A nanobody at the edge of an acidic helix

The target here is the HalOD1 output domain-containing protein from Salinigranum, and the binder is a nanobody. The site poses a mixed chemical problem. Greasy side chains sit close to several acidic ones, with a lysine nearby, so a binder must bury carbon without stranding charge. The effects described below are what a structure prediction model expects; neither the structures nor the outcomes were measured, and real binding may differ.

Target sequence: MNTTGTAHVRQDDTVLVTRSFTDEQPSKSILHAFAELDVDLFGTEELLADVVDPDALDELLRTADGRIRASMVLWDHPVVVTSDVVRVFDPATDGE

Starting nanobody: QVQLVESGGGSVQAGGSLRLSCAASGYTSGILQMAWFRQAPGKGDERVAVITRTSGRANYADSVKGRFTISQDNAKNTVYLQMNSLKPEDTALYYCASLSFDPFDRPITNWGQGTQVTVSS

Computed backbone of the complex, before any changes:
């Protein structure tokens, strides 16, 4: 059985950016975090929506009242996001 | 949509300087980053500099670090590329690009037409 959550960030992974946010939707904060990285997104065809429904993510984190964190891989980077912080980590090699 | 208009290209001797400008118009409120790309004859596109609108953070290709500086004037929705210590290998069509998001958080890239830079030895 495939445990899709096993791509979660491990404790010893290097954080490339931590972005705290208020009055901003988590989905938008993810995109702003990538803008601070030297990751070339110009012309990309990969969307956040290919990974997770952005509205559903925002609603889930809003209603969790800080008790949930979401993990994903976006643009070859592990991402962890809560209702008020996003972290982007070193590129994932989990498929090896 | 976003329209991008470049200016400031031209011919210069090696060691010289040029300053490029890129003015954005249209739906500019969602622009997250602006960048300069170049296309040299027979080569693929290279992103030479990028700036994040909100923070002003800039990143550069190794080939131009220390010689080129990207900057922005957000009140005019304009970015600049100051190009110093120019070399013949910098000869290329320089064009700007914007990265923005539509209201549904989809990334959108807009490309300018470009301005030619020619550096003579």
């Amino acid at each position: 059985m495939n445990t899709t959550g096993t791509a979660h960030v491990r404790q010893d992974d290097t954080v490339l950016v931590t972005r705290s946010f208020t009055d901003e939707q988590p989905s938008k904060s993810i995109l702003h975090a990538f803008a601070e990285l030297d990751v070339d997104l110009f012309g990309t065809e990969e969307l956040l929506a290919d990974v997770v429904d952005p509205d559903a993510l925002d609603e889930l984190l809003r209603t969790a009242d800080g008790r949930i964190r979401a993990s994903m891989v976006l643009w070859d980077h592990p991402v962890v996001v809560t209702s008020d912080v996003v972290r982007v980590f070193d590129p994932a090699t989990d498929g090896e | 949509q976003v329209q991008l208009v470049e200016s400031g290209g031209g011919s210069v001797q090696a060691g010289g300087s040029l300053r490029l400008s890129c003015a954005a118009s249209g739906y500019t409120s969602g622009i997250l980053q602006m960048a300069w790309f170049r296309q040299a004859p027979g080569k693929g596109d290279e992103r030479v500099a990028v700036i994040t609108r909100t923070s002003g953070r800039a990143n550069y290709a190794d080939s131009v670090k220390g010689r080129f500086t990207i900057s922005q004037d957000n009140a005019k929705n304009t970015v600049y590329l100051q190009m110093n210590s120019l070399k013949p290998e910098d000869t290329a069509l320089y064009y700007c690009a914007s990265l923005s998001f539509d209201p549904f958080d989809r990334p959108i890239t807009n490309w300018g037409q470009g301005t030619q830079v020619t550096v003579s030895s």

Residues are numbered sequentially along each chain. On the target, helix residues K28, L31, A35 and E36 lie beside a loop carrying L37, D38, D40, L41 and F42. In the starting model, F42 met a broad hydrophobic patch of the binder that included A35, F37, V50, A97 and L99. Around it, the binder's R47 formed a salt bridge with the target's D38, and its D105 formed one with the target's K28. This nanobody was the first parent. Each candidate was compared with the current parent and replaced it only if predicted to bind better.

1. The first candidate carried two changes in CDR3, L to F at position 99 and T to S at position 109. L99 had packed on the target's L41 and F42; T109 had packed on F42 and hydrogen-bonded to the backbone of G43. In terms of binding the target, the pair presumably made the binder inferior to the parent, which was retained. F99 still covered L41 and F42, and S109 kept its hydrogen bond but lost its packing on F42. The smaller serine, lacking threonine's methyl group, may have contributed.

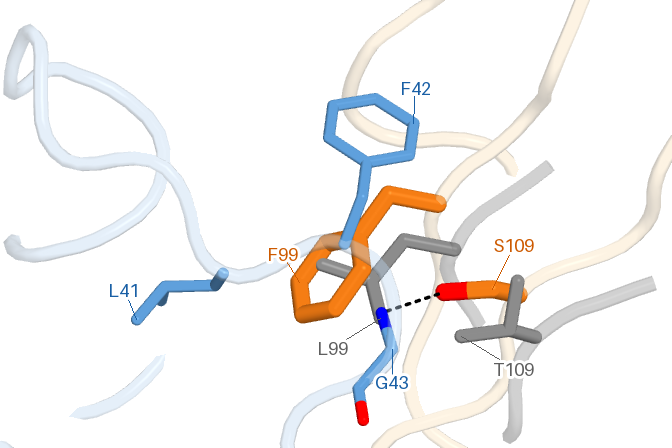
Close-up of L99F and T109S, with the old side chains gray, the new ones orange and the target's L41, F42 and G43 blue. Only one of the repeated predictions is pictured each time, with dashes for its possible hydrogen bonds; the text follows the consensus of the predictions, so the two can differ.

2. The next candidate combined L to M at position 99 with P to Y at position 107, both in CDR3. L99 lay on the target's L41 and F42, while P107 packed on T44, L47 and W75. In our computational screen, this combination was predicted to weaken binding greatly, and the parent stayed. The model settled on no clear placement for the complex, so no new contacts could be read and the cause remains open.

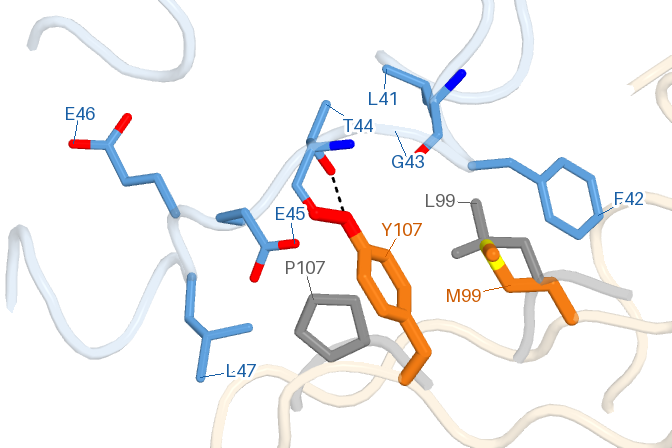
Close-up of L99M and P107Y beside target residues L41 to L47.

3. Here A became Q at position 35 in CDR1, and L became W at position 99 in CDR3. Both old side chains had packed on the target's F42, and L99 had also reached L41. The two changes left the binder's predicted hold on the target much looser than the parent's, so the parent was kept. Again the complex had no reliable placement. A larger, polar glutamine may suit a greasy contact poorly, but the model cannot separate it from the tryptophan.

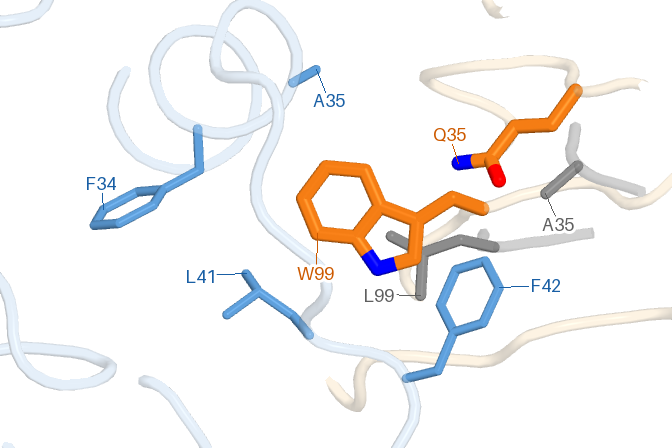
Close-up of A35Q and L99W, with the target's F34, A35, L41 and F42.

4. This candidate changed L to F at position 32 in CDR1 and T to V at position 52 in CDR2. L32 had packed on the target's H32 and A35; T52 had packed on A35 and E36 and hydrogen-bonded to the backbone of A35. By the model's reckoning, the double variant was a stronger binder than the parent, and it became the new parent. F32 kept A35 and V52 kept E36. Elsewhere, Q33 exchanged its bond to the A35 backbone for one to the L37 backbone, and N59 gained a hydrogen bond to D38. These new polar contacts may have repaid the one lost at position 52.

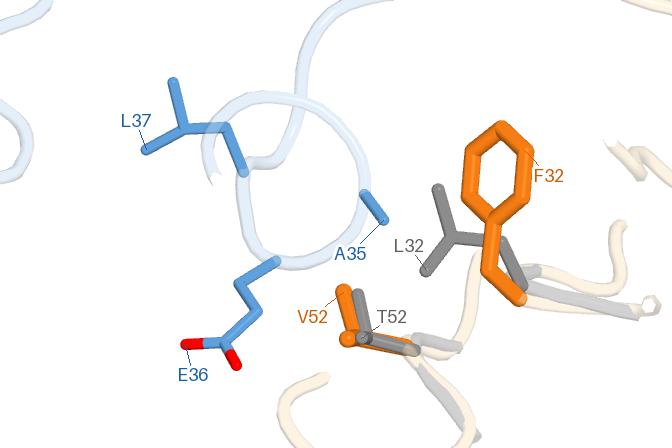
Close-up of L32F and T52V, with the old binder laid onto the new pose and the target's A35, E36 and L37 shown.

5. Two neighboring CDR3 residues changed next, D to F at position 105 and R to F at position 106. D105 had packed on the target's K28 and L31 and held a salt bridge with K28; R106 had packed on L47. Following these changes, the modelled complex showed impaired binding, and the parent was unchanged. Both phenylalanines touched the same target residues as their predecessors, but F105 could not replace the salt bridge, a likely part of the cost.

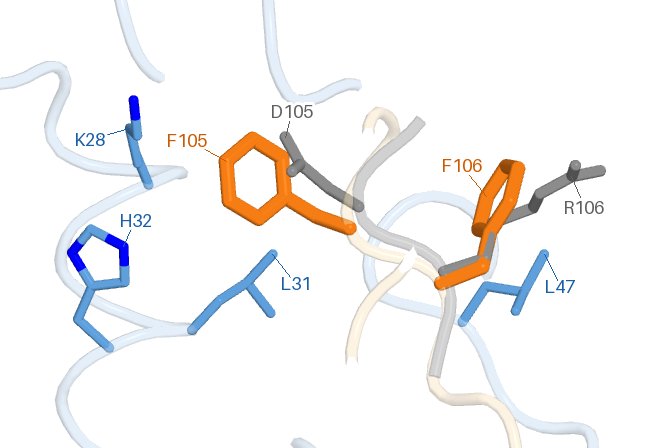
Close-up of D105F and R106F, with the target's K28, L31, H32 and L47.

6. The changes were T to F at position 54 in CDR2 and F to Y at position 101 in CDR3. T54 only grazed the target's E36, whereas F101 packed on L31 and W75. With both made, recognition of the target was expected to deteriorate severely, and the parent remained. F54 found no steady partner, and Y101 packed on K28 and L31 but no longer on W75. N59 also lost its bond to D38. The lost aromatic contact with W75 may have mattered, though the share of each change is unknown.

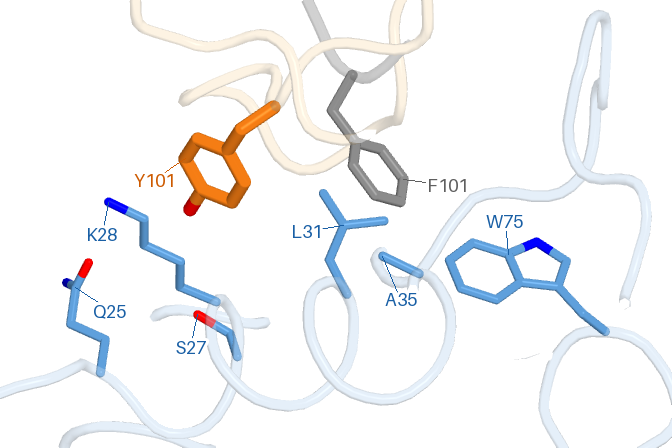
Close-up of F101Y, with nearby target residues including K28, L31 and W75.

7. In CDR3, S became K at position 98 and L became I at position 99. S98 lay at the margin of the target's F42; L99 packed on L41 and F42. In terms of binding the target, these changes presumably made the binder inferior to the parent, which was kept. K98 still met F42 only marginally, and I99 retained both partners. R57 gained a salt bridge with E36, but N59 lost its hydrogen bond to D38. That loss may have contributed; the local contacts do not settle the matter.

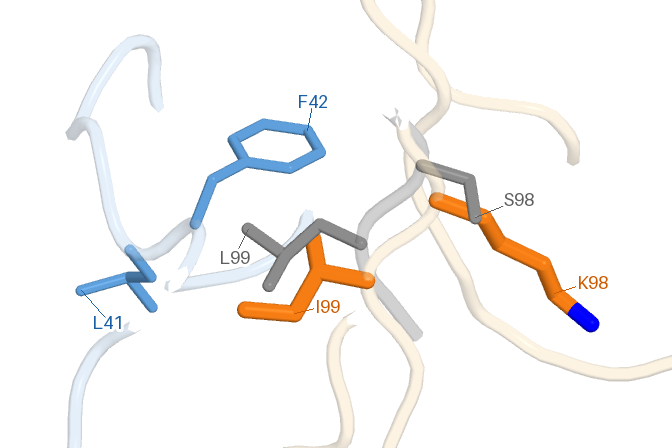
Close-up of S98K and L99I, with the target's L41 and F42.

8. This candidate reduced two hydrophobic residues, F to S at position 32 in CDR1 and L to A at position 99 in CDR3. F32 had packed on the target's A35, and L99 on L41 and F42. In our computational screen, the pair was predicted to weaken binding greatly, so the parent stood. S32 still touched A35, but A99 reached only F42, and R47 lost its salt bridge with D38. Less buried hydrophobic surface is a plausible cause.

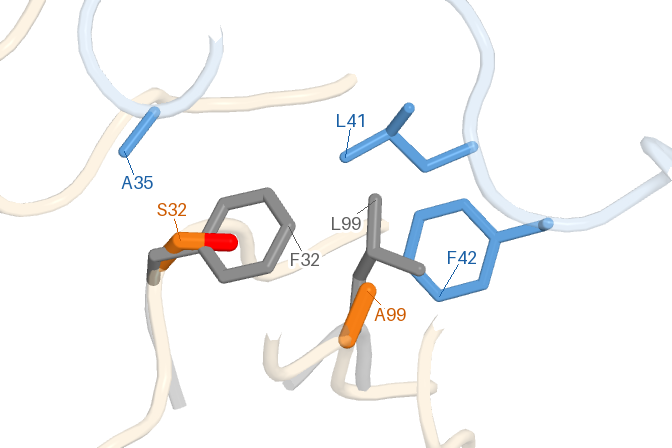
Close-up of F32S and L99A, with the target's A35, L41 and F42.

9. A to L at position 35 in CDR1 was joined by R to F at position 106 in CDR3. The binder's A35 had packed on the target's F42, and R106 on L47. The changes left the predicted hold on the target much looser than the parent's, and the parent was retained. The model gave no dependable placement, so the contacts offer no explanation. Leucine's extra bulk at position 35 is one possibility.

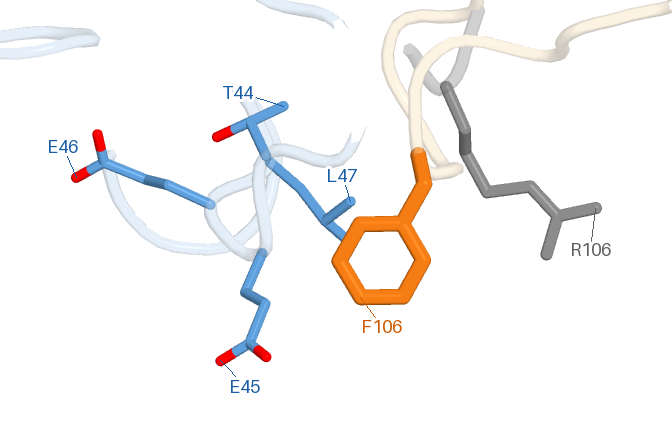
Close-up of R106F, with the target's T44, E45, E46 and L47.

10. The changes were N to E at position 59 in CDR2 and F to L at position 101 in CDR3. N59 had packed on and hydrogen-bonded to the target's D38; F101 had packed on L31 and W75. By the model's reckoning, this variant was a far weaker binder than the parent, which remained in place. L101 kept both partners, but E59 brought a negative charge close to D38. Repulsion between the two acids probably contributed.

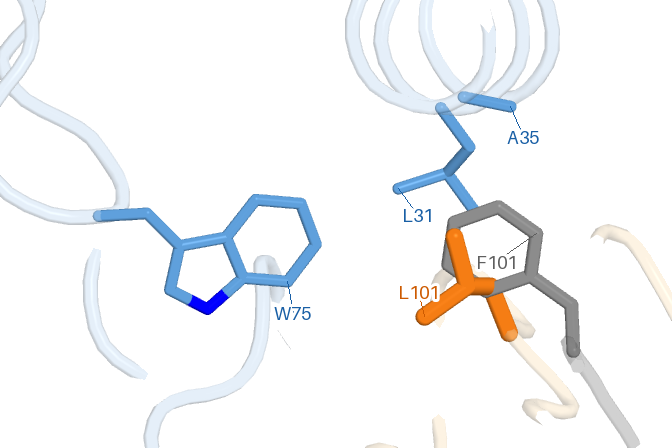
Close-up of F101L, with the target's L31, A35 and W75.

11. V became I at position 52 in CDR2, and D became N at position 105 in CDR3. V52 had packed on the target's E36; D105 had packed on K28 and L31 and formed a salt bridge with K28. Following these changes, the modelled complex showed improved binding, and the candidate became the parent. I52 packed on L37 as well as E36, while N105 kept L31 and exchanged the salt bridge for a hydrogen bond to K28. The larger hydrophobic side chain at position 52 may have helped.

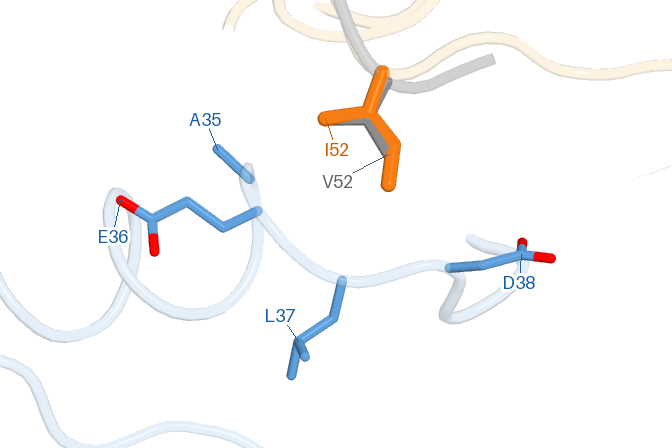
Close-up of V52I, with the target's A35, E36, L37 and D38.

12. The next candidate changed F to L at position 32 in CDR1, restoring the starting residue, and S to G at position 98 in CDR3. F32 had packed on the target's A35, and S98 had met F42 only at its edge. With both made, recognition of the target was expected to improve, and this candidate became the parent. L32 and G98 kept those same contacts. Q33, however, gained packing on F42 and a hydrogen bond to the backbone of A35, which may account for some of the gain.

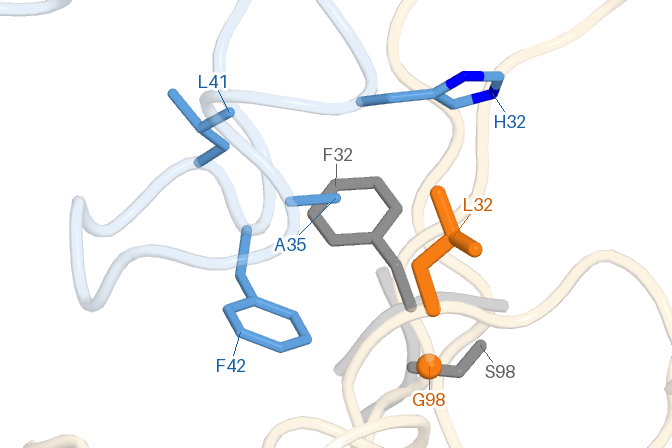
Close-up of F32L and S98G, with the target's H32, A35, L41 and F42.

13. Q to L at position 33 in CDR1 was paired with F to W at position 101 in CDR3. Q33 had hydrogen-bonded to the backbones of the target's A35 and L37 and packed on F42; F101 had packed on L31, L41 and W75. In terms of binding the target, the pair presumably made the binder far inferior to the parent, which was kept. The pose shifted. L33 packed on A35, L41 and F42, and W101 reached F34 and E46, but leucine's side chain could not replace glutamine's hydrogen bonds, a probable cost.

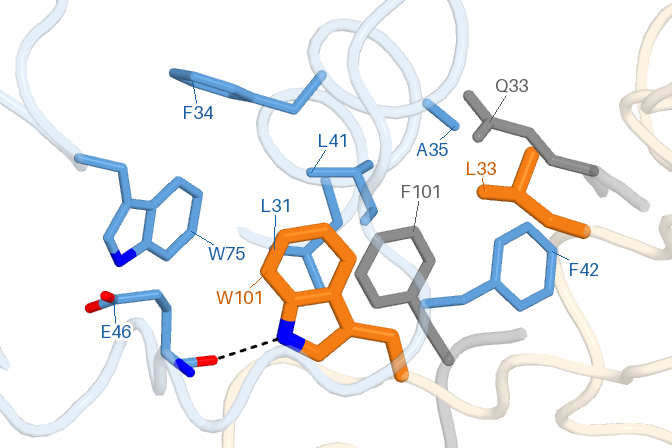
Close-up of Q33L and F101W, with target residues including A35, F42, E46 and W75.

14. Here L became F at position 32 in CDR1 and I became K at position 52 in CDR2. L32 had packed on the target's A35, and I52 on E36 and L37. In our computational screen, the pair was predicted to weaken binding greatly, and the parent stayed. F32 kept A35, but K52 packed only on E36, with no salt bridge to it, and T54 lost its hydrogen bond to E36. Replacing a hydrophobic side chain with a charged one probably cost contact with L37.

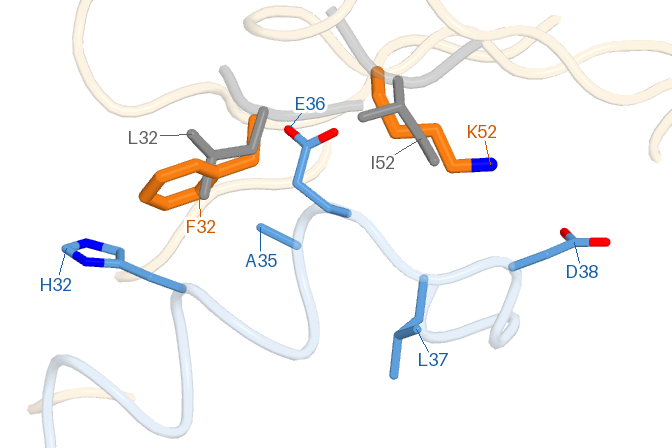
Close-up of L32F and I52K, with the target's H32, A35, E36, L37 and D38.

15. I to M at position 52 in CDR2 accompanied A to P at position 97 in CDR3. I52 had packed on the target's E36 and L37, and A97 on F42. The changes left the predicted hold on the target looser than the parent's, so the parent was retained. M52 kept both partners and added D38, P97 stayed on F42, and S55 gained hydrogen bonds to E36 while T54 lost its own. These contacts do not explain the decline.

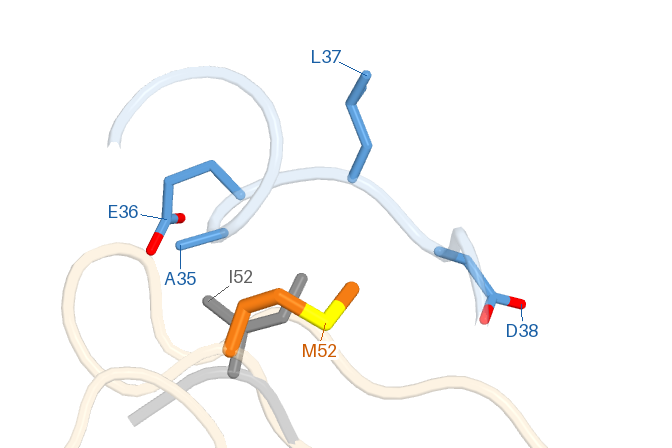
Close-up of I52M, with the target's A35, E36, L37 and D38.

16. Two CDR3 residues became large aromatics, L to W at position 99 and N to Y at position 105. L99 had packed on the target's L41 and F42, and N105 on L31. By the model's reckoning, this variant was a weaker binder than the parent, which remained. W99 extended to F34 and A35, and Y105 added K28. More contacts thus came with a poorer prediction, and the contacts alone do not show why.

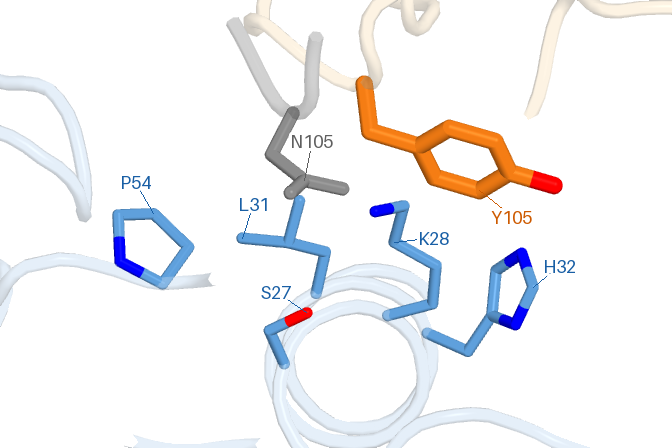
Close-up of N105Y, with the target's S27, K28, L31, H32 and P54.

17. M became W at position 34 in CDR1, and N became L at position 59 in CDR2. M34 had only brushed the target's F42, while N59 had packed on and hydrogen-bonded to D38. Following these changes, the modelled complex showed impaired binding, and the parent was kept. W34 remained marginal. L59 still packed on D38, but its nonpolar side chain could not supply the hydrogen bond, a likely contributor.

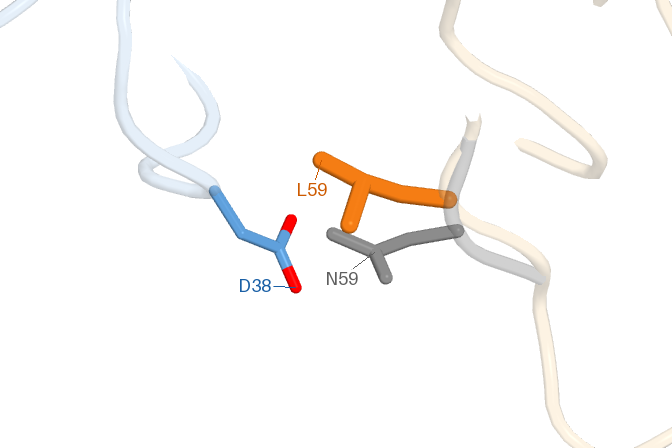
Close-up of N59L, with the target's D38.

18. I to Q at position 52 in CDR2 was combined with N to R at position 105 in CDR3. I52 had packed on the target's E36 and L37, and N105 on L31. With both made, recognition of the target was expected to deteriorate, and the parent was not replaced. R105 gained salt bridges with D55 and D58 and a hydrogen bond to S27, while Q52 bonded to the backbone of L37. Yet T54 and N59 lost their hydrogen bonds to E36 and D38, losses that may have outweighed the gains.

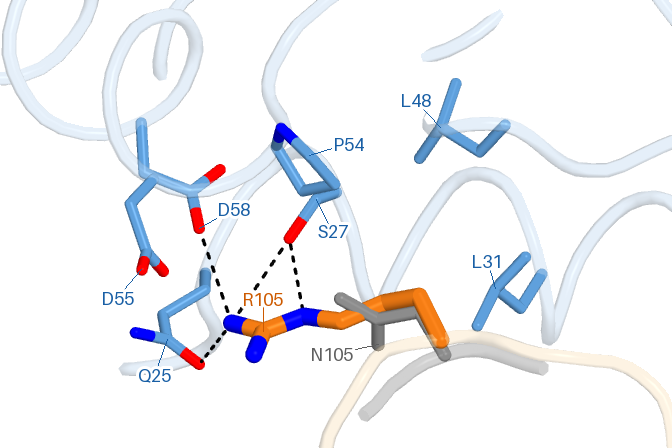
Close-up of N105R, with target residues including S27, L31, P54, D55 and D58.

The best design overall was therefore the candidate from paragraph 12. It differs from the starting nanobody by T52I, S98G and D105N, and was predicted to bind far better than that start.

Final nanobody: QVQLVESGGGSVQAGGSLRLSCAASGYTSGILQMAWFRQAPGKGDERVAVIIRTSGRANYADSVKGRFTISQDNAKNTVYLQMNSLKPEDTALYYCAGLSFDPFNRPITNWGQGTQVTVSS

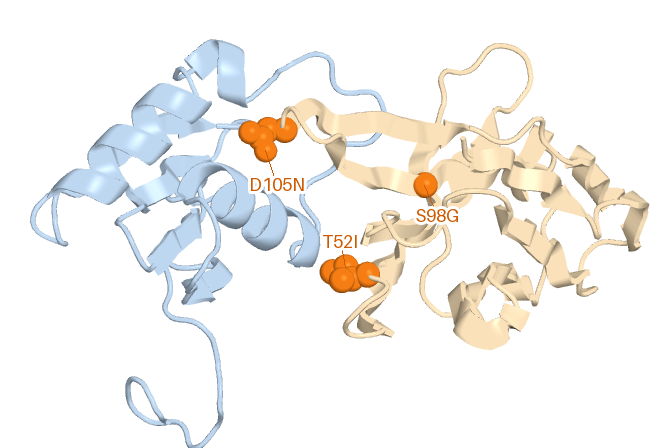
The whole final complex, with the target pale blue, the binder pale orange and the side chains that differ from the start shown as orange spheres.

What this target wants, as far as the predictions go, is a hydrophobic center with a precise polar rim. The center is the target's F42, covered by the binder's A35, F37, V50, A97 and L99. The predictions favor keeping L99, since every pair that replaced it, whether with a smaller, larger or differently shaped side chain, fared worse. They also favor a small residue at position 35 and F101 against L31 and W75. Each of these lessons rests on paired changes, so none is proved alone.

At position 52, beside E36 and L37, the predictions favor a branched hydrophobic side chain: valine and then isoleucine appeared in improved pairs, while lysine, glutamine and methionine appeared in weaker ones. Position 32 is less decisive, as leucine and phenylalanine each appeared in an improved pair.

On the rim, the predictions favor Q33 for its bonds to the target's backbone, N59 for its bond to D38, and R47 for its salt bridge with D38. A negative charge at position 59 is best avoided. Position 105 favored asparagine over the aromatics and arginine tried there, and glycine at position 98 belonged to an improved pair. Extra contacts were no guarantee of a better prediction; keeping the polar bonds around F42 appears to matter as much as adding bulk.